# Shaping a minibinder against a Cloacibacillus amidase

Target, an N-acetylmuramoyl-L-alanine amidase family protein from Cloacibacillus: MKIICLDAGHGGKDPGASYGGVAEKDIALKVVKLIGEALENRALVYYTRTGDTYPELSERCRRANSVKADLFVSIHCNSAANAQATGFEVWTSNGQTKSDPIATKIYNSVKDVFPGAKYRSDMRDGDPDKEADYYVLCNTTMPAVLVELGFISNAVDRANLTNSVWQRKMAQTIAAAIV

Starting design, a 69-residue minibinder: MNKYFLKFAKEFAKEFGKEPSKPLRDAAEVLFDTPPSEKVVKAVFEKHVSDPKLALDKYELAMIFYRLQ

The target site spans strand residues I3, L44, V45 and Y46, helix residues R62, R63, S66 and V67, and loop residues K68 and D70. The binder meets it mainly through helices 2 and 3. Below, residues belong to the binder unless marked as the target's.

All structures and outcomes here are computed predictions, untested by experiment.

## Trial 1

Do E to W at position 29 and V to D at position 30 tend to improve or spoil binding?

Prediction: They spoil it badly.

On helix 2, E29 forms a salt bridge with target R62, while V30 rests against target Y46, R63 and S66. The variant cannot be placed reliably. Burying a charge at position 30 may be costly, but either substitution could be responsible.

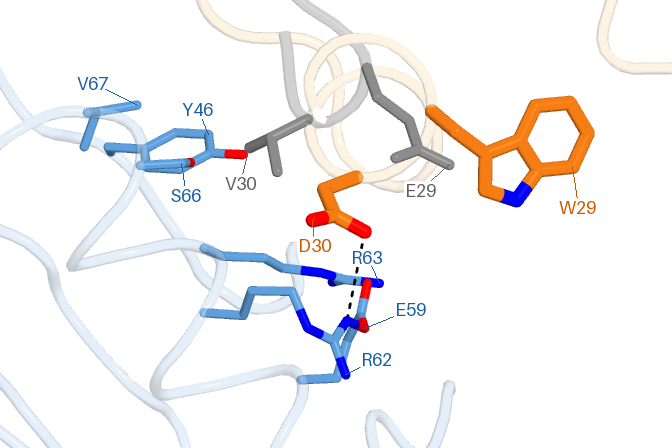
Positions 29 (E to W) and 30 (V to D), old side chains gray and new orange, with target Y46, R62 and R63 in blue. Throughout, dashed lines are the polar contacts of just the one model drawn; the text counts only contacts that most of the models share.

## Trial 2

Would K to N at position 47 help or hurt the interaction?

Prediction: Hurt, severely.

K47, on helix 3, lies against target I3 and K68, hydrogen-bonds to the latter's backbone and pairs with target D70. Short, neutral asparagine probably lacks the reach and charge for this role, and no dependable pose emerges.

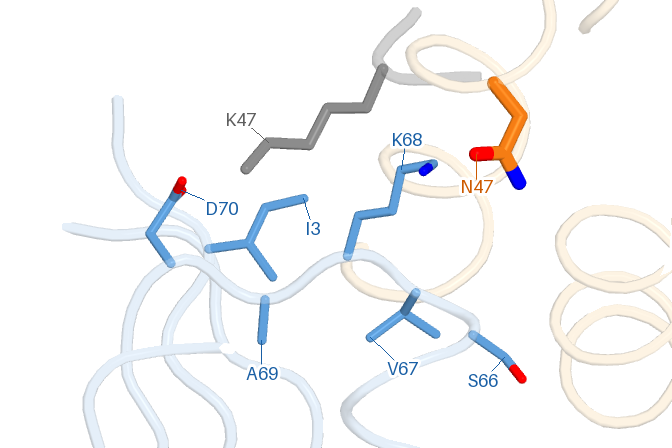
K to N at position 47, overlaid on the earlier pose, with target I3, K68 and D70.

## Trial 3

With D to E at position 26, V to I at position 30 and P to G at position 35, is the variant a poorer binder than the running best?

Prediction: No, a better one. All three substitutions carry forward.

On helix 2, D26 only grazes the target, whereas the longer E26 forms a salt bridge with target R62. I30 lies against target R62 and R63, plausibly suiting their hydrocarbon stems. Loop position 35 makes no lasting contact either way.

Elsewhere, the A27 backbone gains a hydrogen bond to target S66, and T34 engages target Y46 and R63. E29 loses its bridge, and V40 its packing against target L44. No substitution can be credited alone.

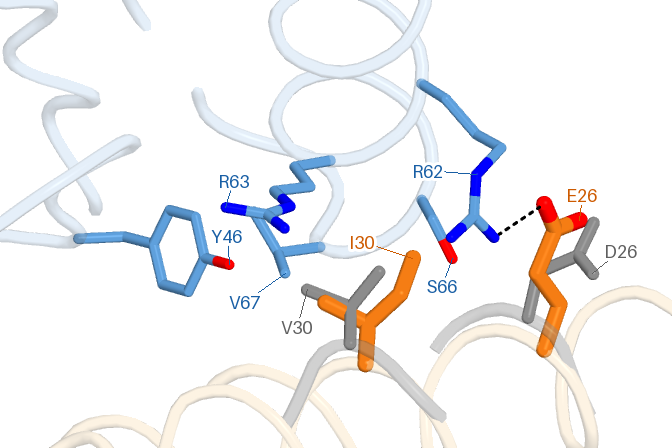
Positions 26 (D to E) and 30 (V to I), with target R62, R63 and S66.

## Trial 4

Does binding survive E to K at position 26 and V to M at position 44 intact?

Prediction: No, it weakens greatly.

Lysine would put a positive charge beside target R62, the partner of E26. On helix 3, methionine may crowd the spot where V44 meets target V67. Without a reliable pose, both explanations are tentative.

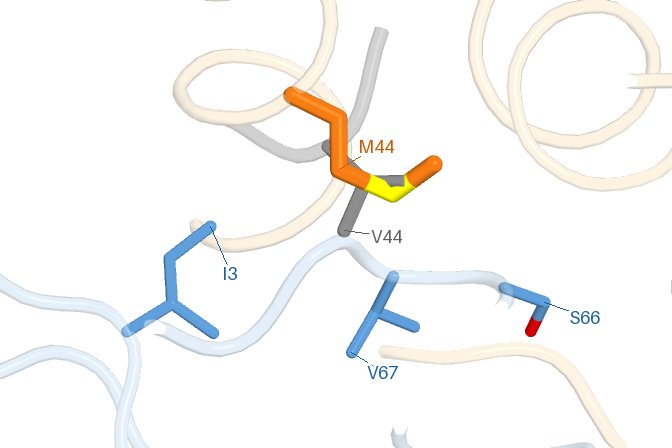
V to M at position 44, with target I3, S66 and V67.

## Trial 5

Are E to K at position 15 and A to F at position 62 expected to enhance or reduce affinity?

Prediction: To enhance it. Both join the running best.

These positions, on helices 1 and 4, have no sustained contact with the target before or after, so the contacts leave the gain unexplained.

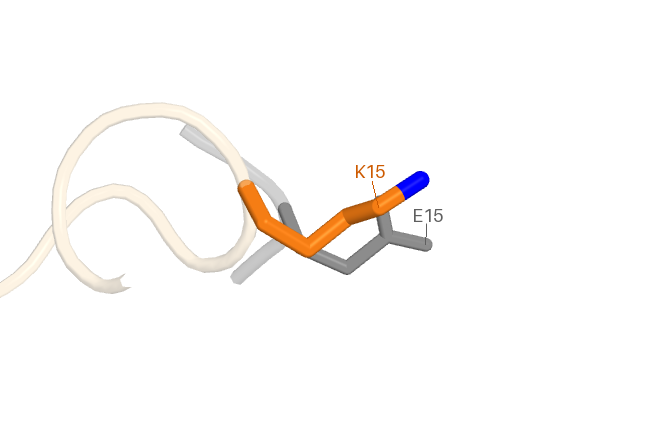
E to K at position 15, with no target residue close enough to draw.

## Trial 6

True or false: R to E at position 25, I to N at position 30 and K to R at position 47 change binding very little.

Prediction: False; binding deteriorates sharply.

The variant has no convincing pose. R25, on helix 2, has no regular target partner to lose. Asparagine makes position 30 polar, while arginine keeps the charge of K47 but may fit differently near target D70. Their effects cannot be separated.

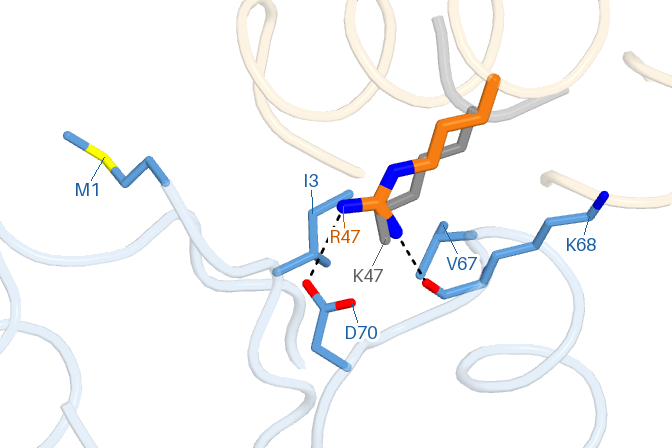
K to R at position 47, with target I3, K68 and D70.

## Trial 7

Does K to Y at position 58 tend to improve or spoil binding?

Prediction: It improves it greatly, giving a new running best.

Neither residue at this helix 4 position steadily touches the target. Tyrosine might support the binder's own fold, but the contacts offer no explanation.

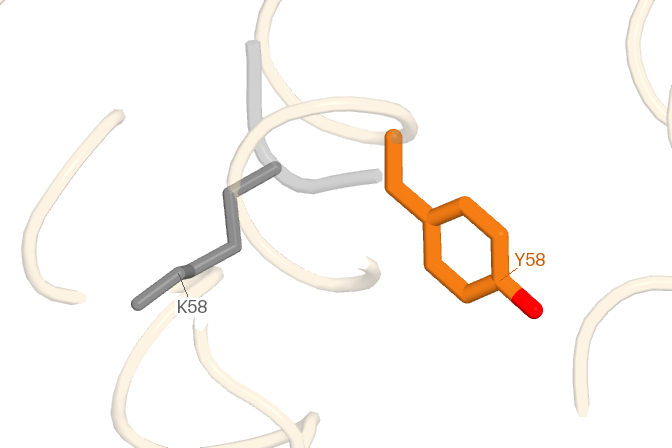
K to Y at position 58, with the old binder overlaid on the new pose and no target residue nearby.

## Trial 8

Would I to M at position 30 and V to T at position 40 help or hurt?

Prediction: Hurt, by a wide margin.

M30 keeps contact with target R63 but trades target R62 for S66, and E26 also disengages from target R62. On helix 3, where V40 only brushes the target, T40 hydrogen-bonds to the backbone of target V45. An added hydrogen bond evidently need not improve a design.

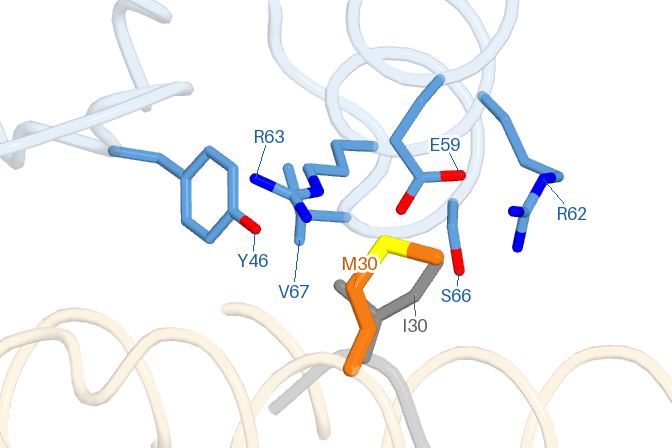
I to M at position 30, with target R62, R63 and S66.

## Trial 9

Do I to G at position 30, K to R at position 39 and A to V at position 43 make a poorer binder than the running best?

Prediction: Yes, a much poorer one.

Glycine gives up the packing against target R62 and R63, a plausible cause. On helix 3, R39 still meets target L44, and V43 touches target L44 as well as I3. E26 loses its bridge, A27 swaps its hydrogen bond for packing, and D33 approaches the like-charged target E59.

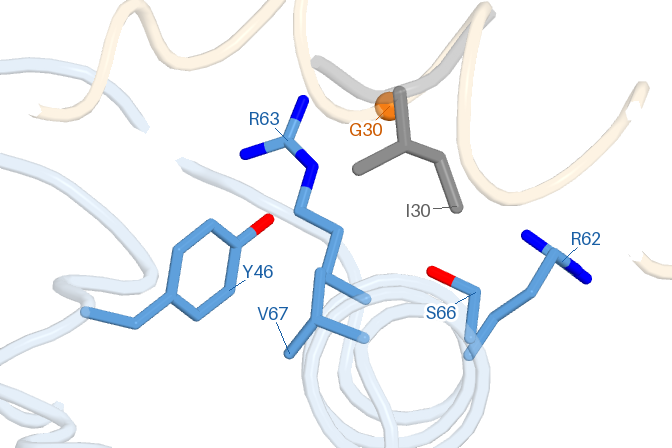
I to G at position 30, with target Y46, R62 and R63.

## Trial 10

Does binding survive I to V at position 30 intact?

Prediction: Yes, essentially intact. The running best keeps I30.

Valine retains contact with target R63 but not R62, and A27 loses its hydrogen bond to target S66. A smaller branched, nonpolar side chain seems sufficient here, and that bond appears dispensable.

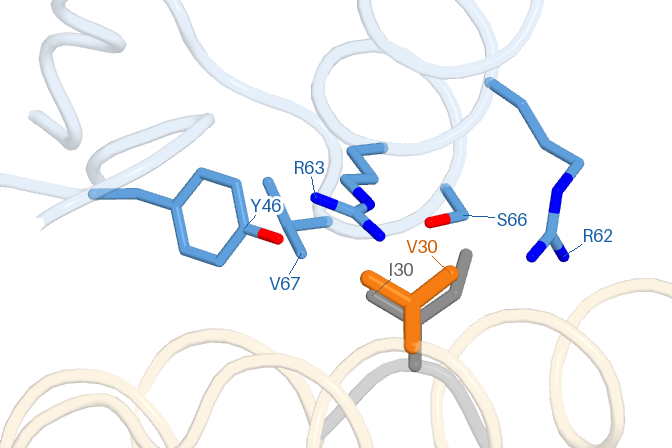
I to V at position 30, with target R62, R63 and S66.

## Trial 11

Are E to R at position 26, K to V at position 47 and H to G at position 48 expected to enhance or reduce affinity?

Prediction: To reduce it steeply.

No trustworthy pose remains. Arginine could repel target R62, and valine cannot pair with target D70. Glycine removes the helix 3 histidine that hydrogen-bonds to the backbone of target S66 and leans on target K68. Any of these may contribute.

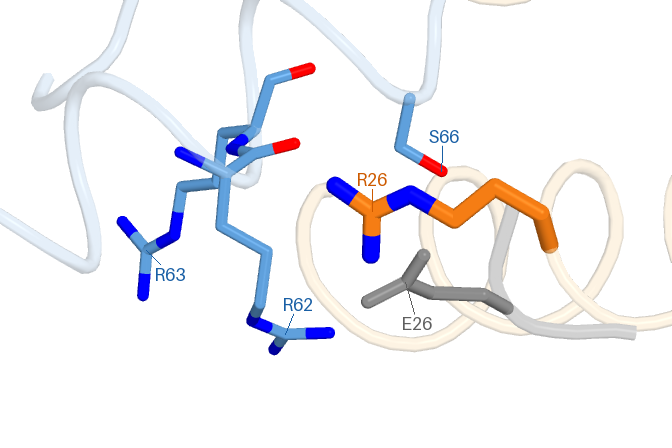
E to R at position 26, overlaid on the earlier pose, with target R62, R63 and S66.

## Trial 12

True or false: compared with the running best, H to W at position 48 changes binding very little.

Prediction: False; binding deteriorates greatly.

W48 preserves histidine's contacts and adds packing against target S66. However, E26 lets go of target R62 and A27 loses its hydrogen bond. The larger ring may disturb how the binder sits.

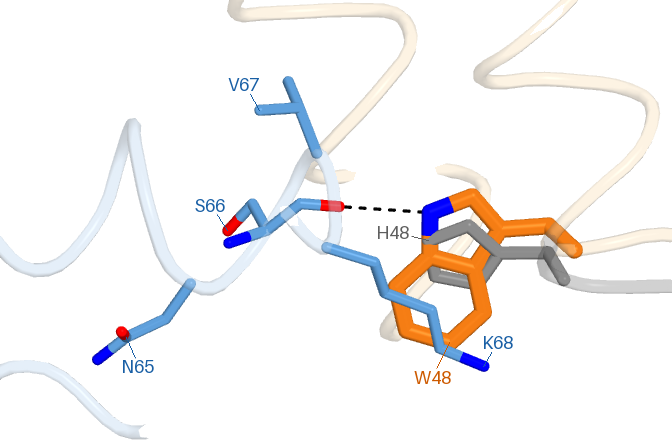
H to W at position 48, with target S66 and K68.

## Trial 13

Does K to P at position 47 tend to improve or spoil binding?

Prediction: It spoils it severely.

The variant cannot be positioned with confidence. Proline may distort helix 3 and, like asparagine, lacks lysine's long, charged reach past target I3 and K68 to D70.

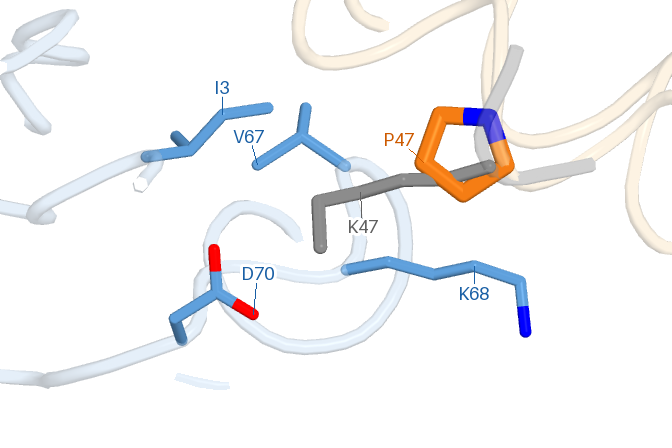
K to P at position 47, overlaid on the earlier pose, with target I3, K68 and D70.

## Trial 14

Would E to D at position 26, A to K at position 27 and V to R at position 44 help or hurt?

Prediction: Hurt, badly.

Aspartate shortens the acid facing target R62. The other substitutions put long, charged chains where small ones meet target S66 and V67. Crowding is plausible, though there is no reliable pose to confirm it.

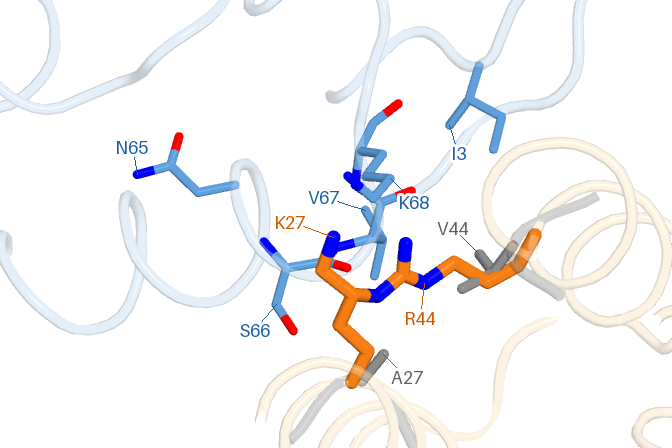
Positions 27 (A to K) and 44 (V to R), overlaid on the earlier pose, with target S66 and V67.

## Trial 15

Do L to M at position 31, T to M at position 34 and A to I at position 43 make a poorer binder?

Prediction: Yes, far poorer.

On helix 2, position 31 only skims target V67 either way. M34 still touches target Y46 and R63 but lacks threonine's hydrogen bond to that tyrosine. I43 reaches target L44 as well as I3, and A27 loses its hydrogen bond. The missing hydroxyl or the added bulk could be responsible.

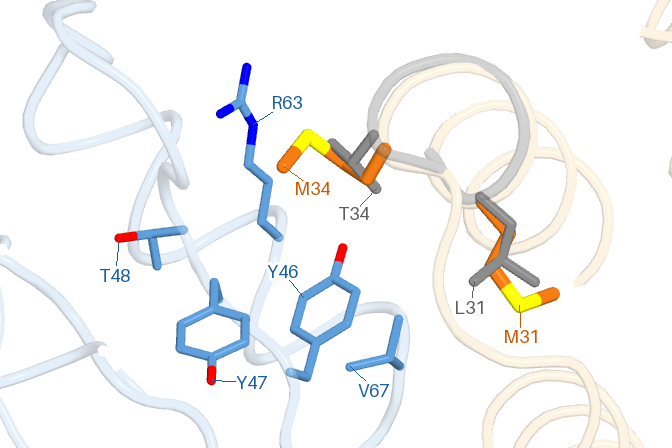
Positions 31 (L to M) and 34 (T to M), with target Y46, R63 and V67.

## Trial 16

Does binding survive E to N at position 26 and H to E at position 48 intact?

Prediction: No, it weakens sharply.

Neutral N26 loses the bridge to target R62. E48 gains one with target K68, but positions 48 and 27 both lose their hydrogen bonds to target S66. The new charge pair apparently cannot offset the combined changes.

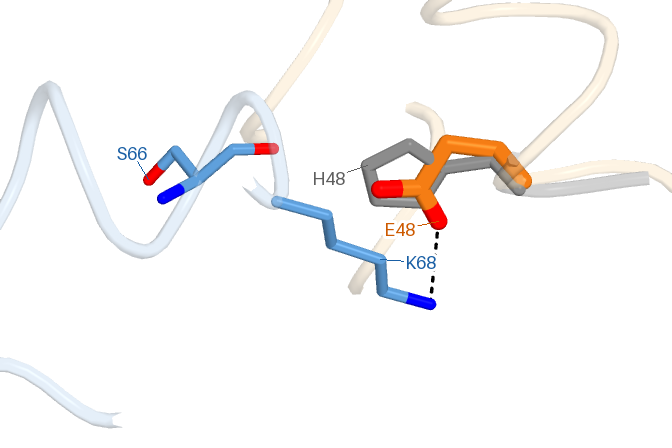
H to E at position 48, with target S66 and K68.

## Trial 17

Is E to D at position 26 expected to enhance or reduce affinity?

Prediction: Neither, really. The running best keeps E26.

D26 merely grazes target S66, and both the bridge to target R62 and the A27 hydrogen bond disappear. Their loss alone therefore seems unlikely to explain earlier setbacks, and trial 14's result more likely stems from position 27 or 44.

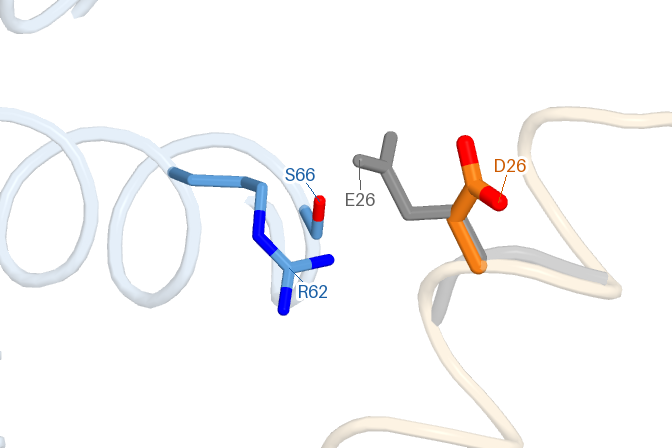
E to D at position 26, with target R62 and S66.

## What this target wants from a binder

The overall best design combines the substitutions of trials 3, 5 and 7 and is predicted to bind far better than the start, with a confidently modelled interface.

Final design: MNKYFLKFAKEFAKKFGKEPSKPLREAAEILFDTGPSEKVVKAVFEKHVSDPKLALDYYELFMIFYRLQ

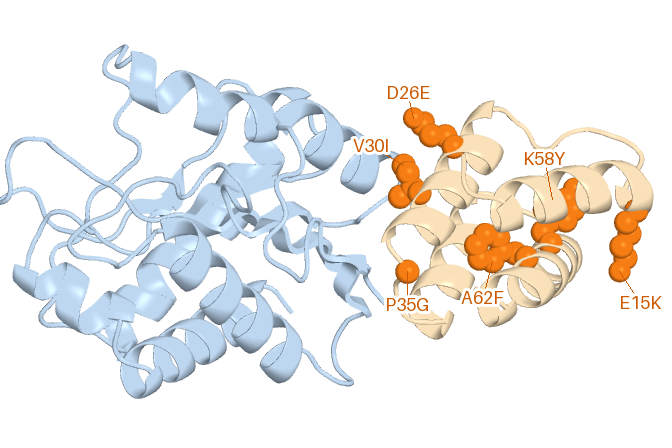
The final complex, target pale blue and binder pale orange, with side chains that differ from the start as orange spheres.

The predictions favor lysine at position 47, reaching target D70, and histidine at 48, beside target S66 and K68. At 30, they favor isoleucine or valine against target R63. Either acid serves at 26.

Less directly, combined substitutions support keeping A27, T34, V40, A43 and V44, all compact side chains. Away from the interface, the predictions favor Y58 and, as a pair, K15 and F62.

They disfavor asparagine or proline at 47 and tryptophan at 48. Positive charge at 26, polar residues or glycine at 30, and long side chains at 44 also look best avoided, though each is tested only alongside other substitutions.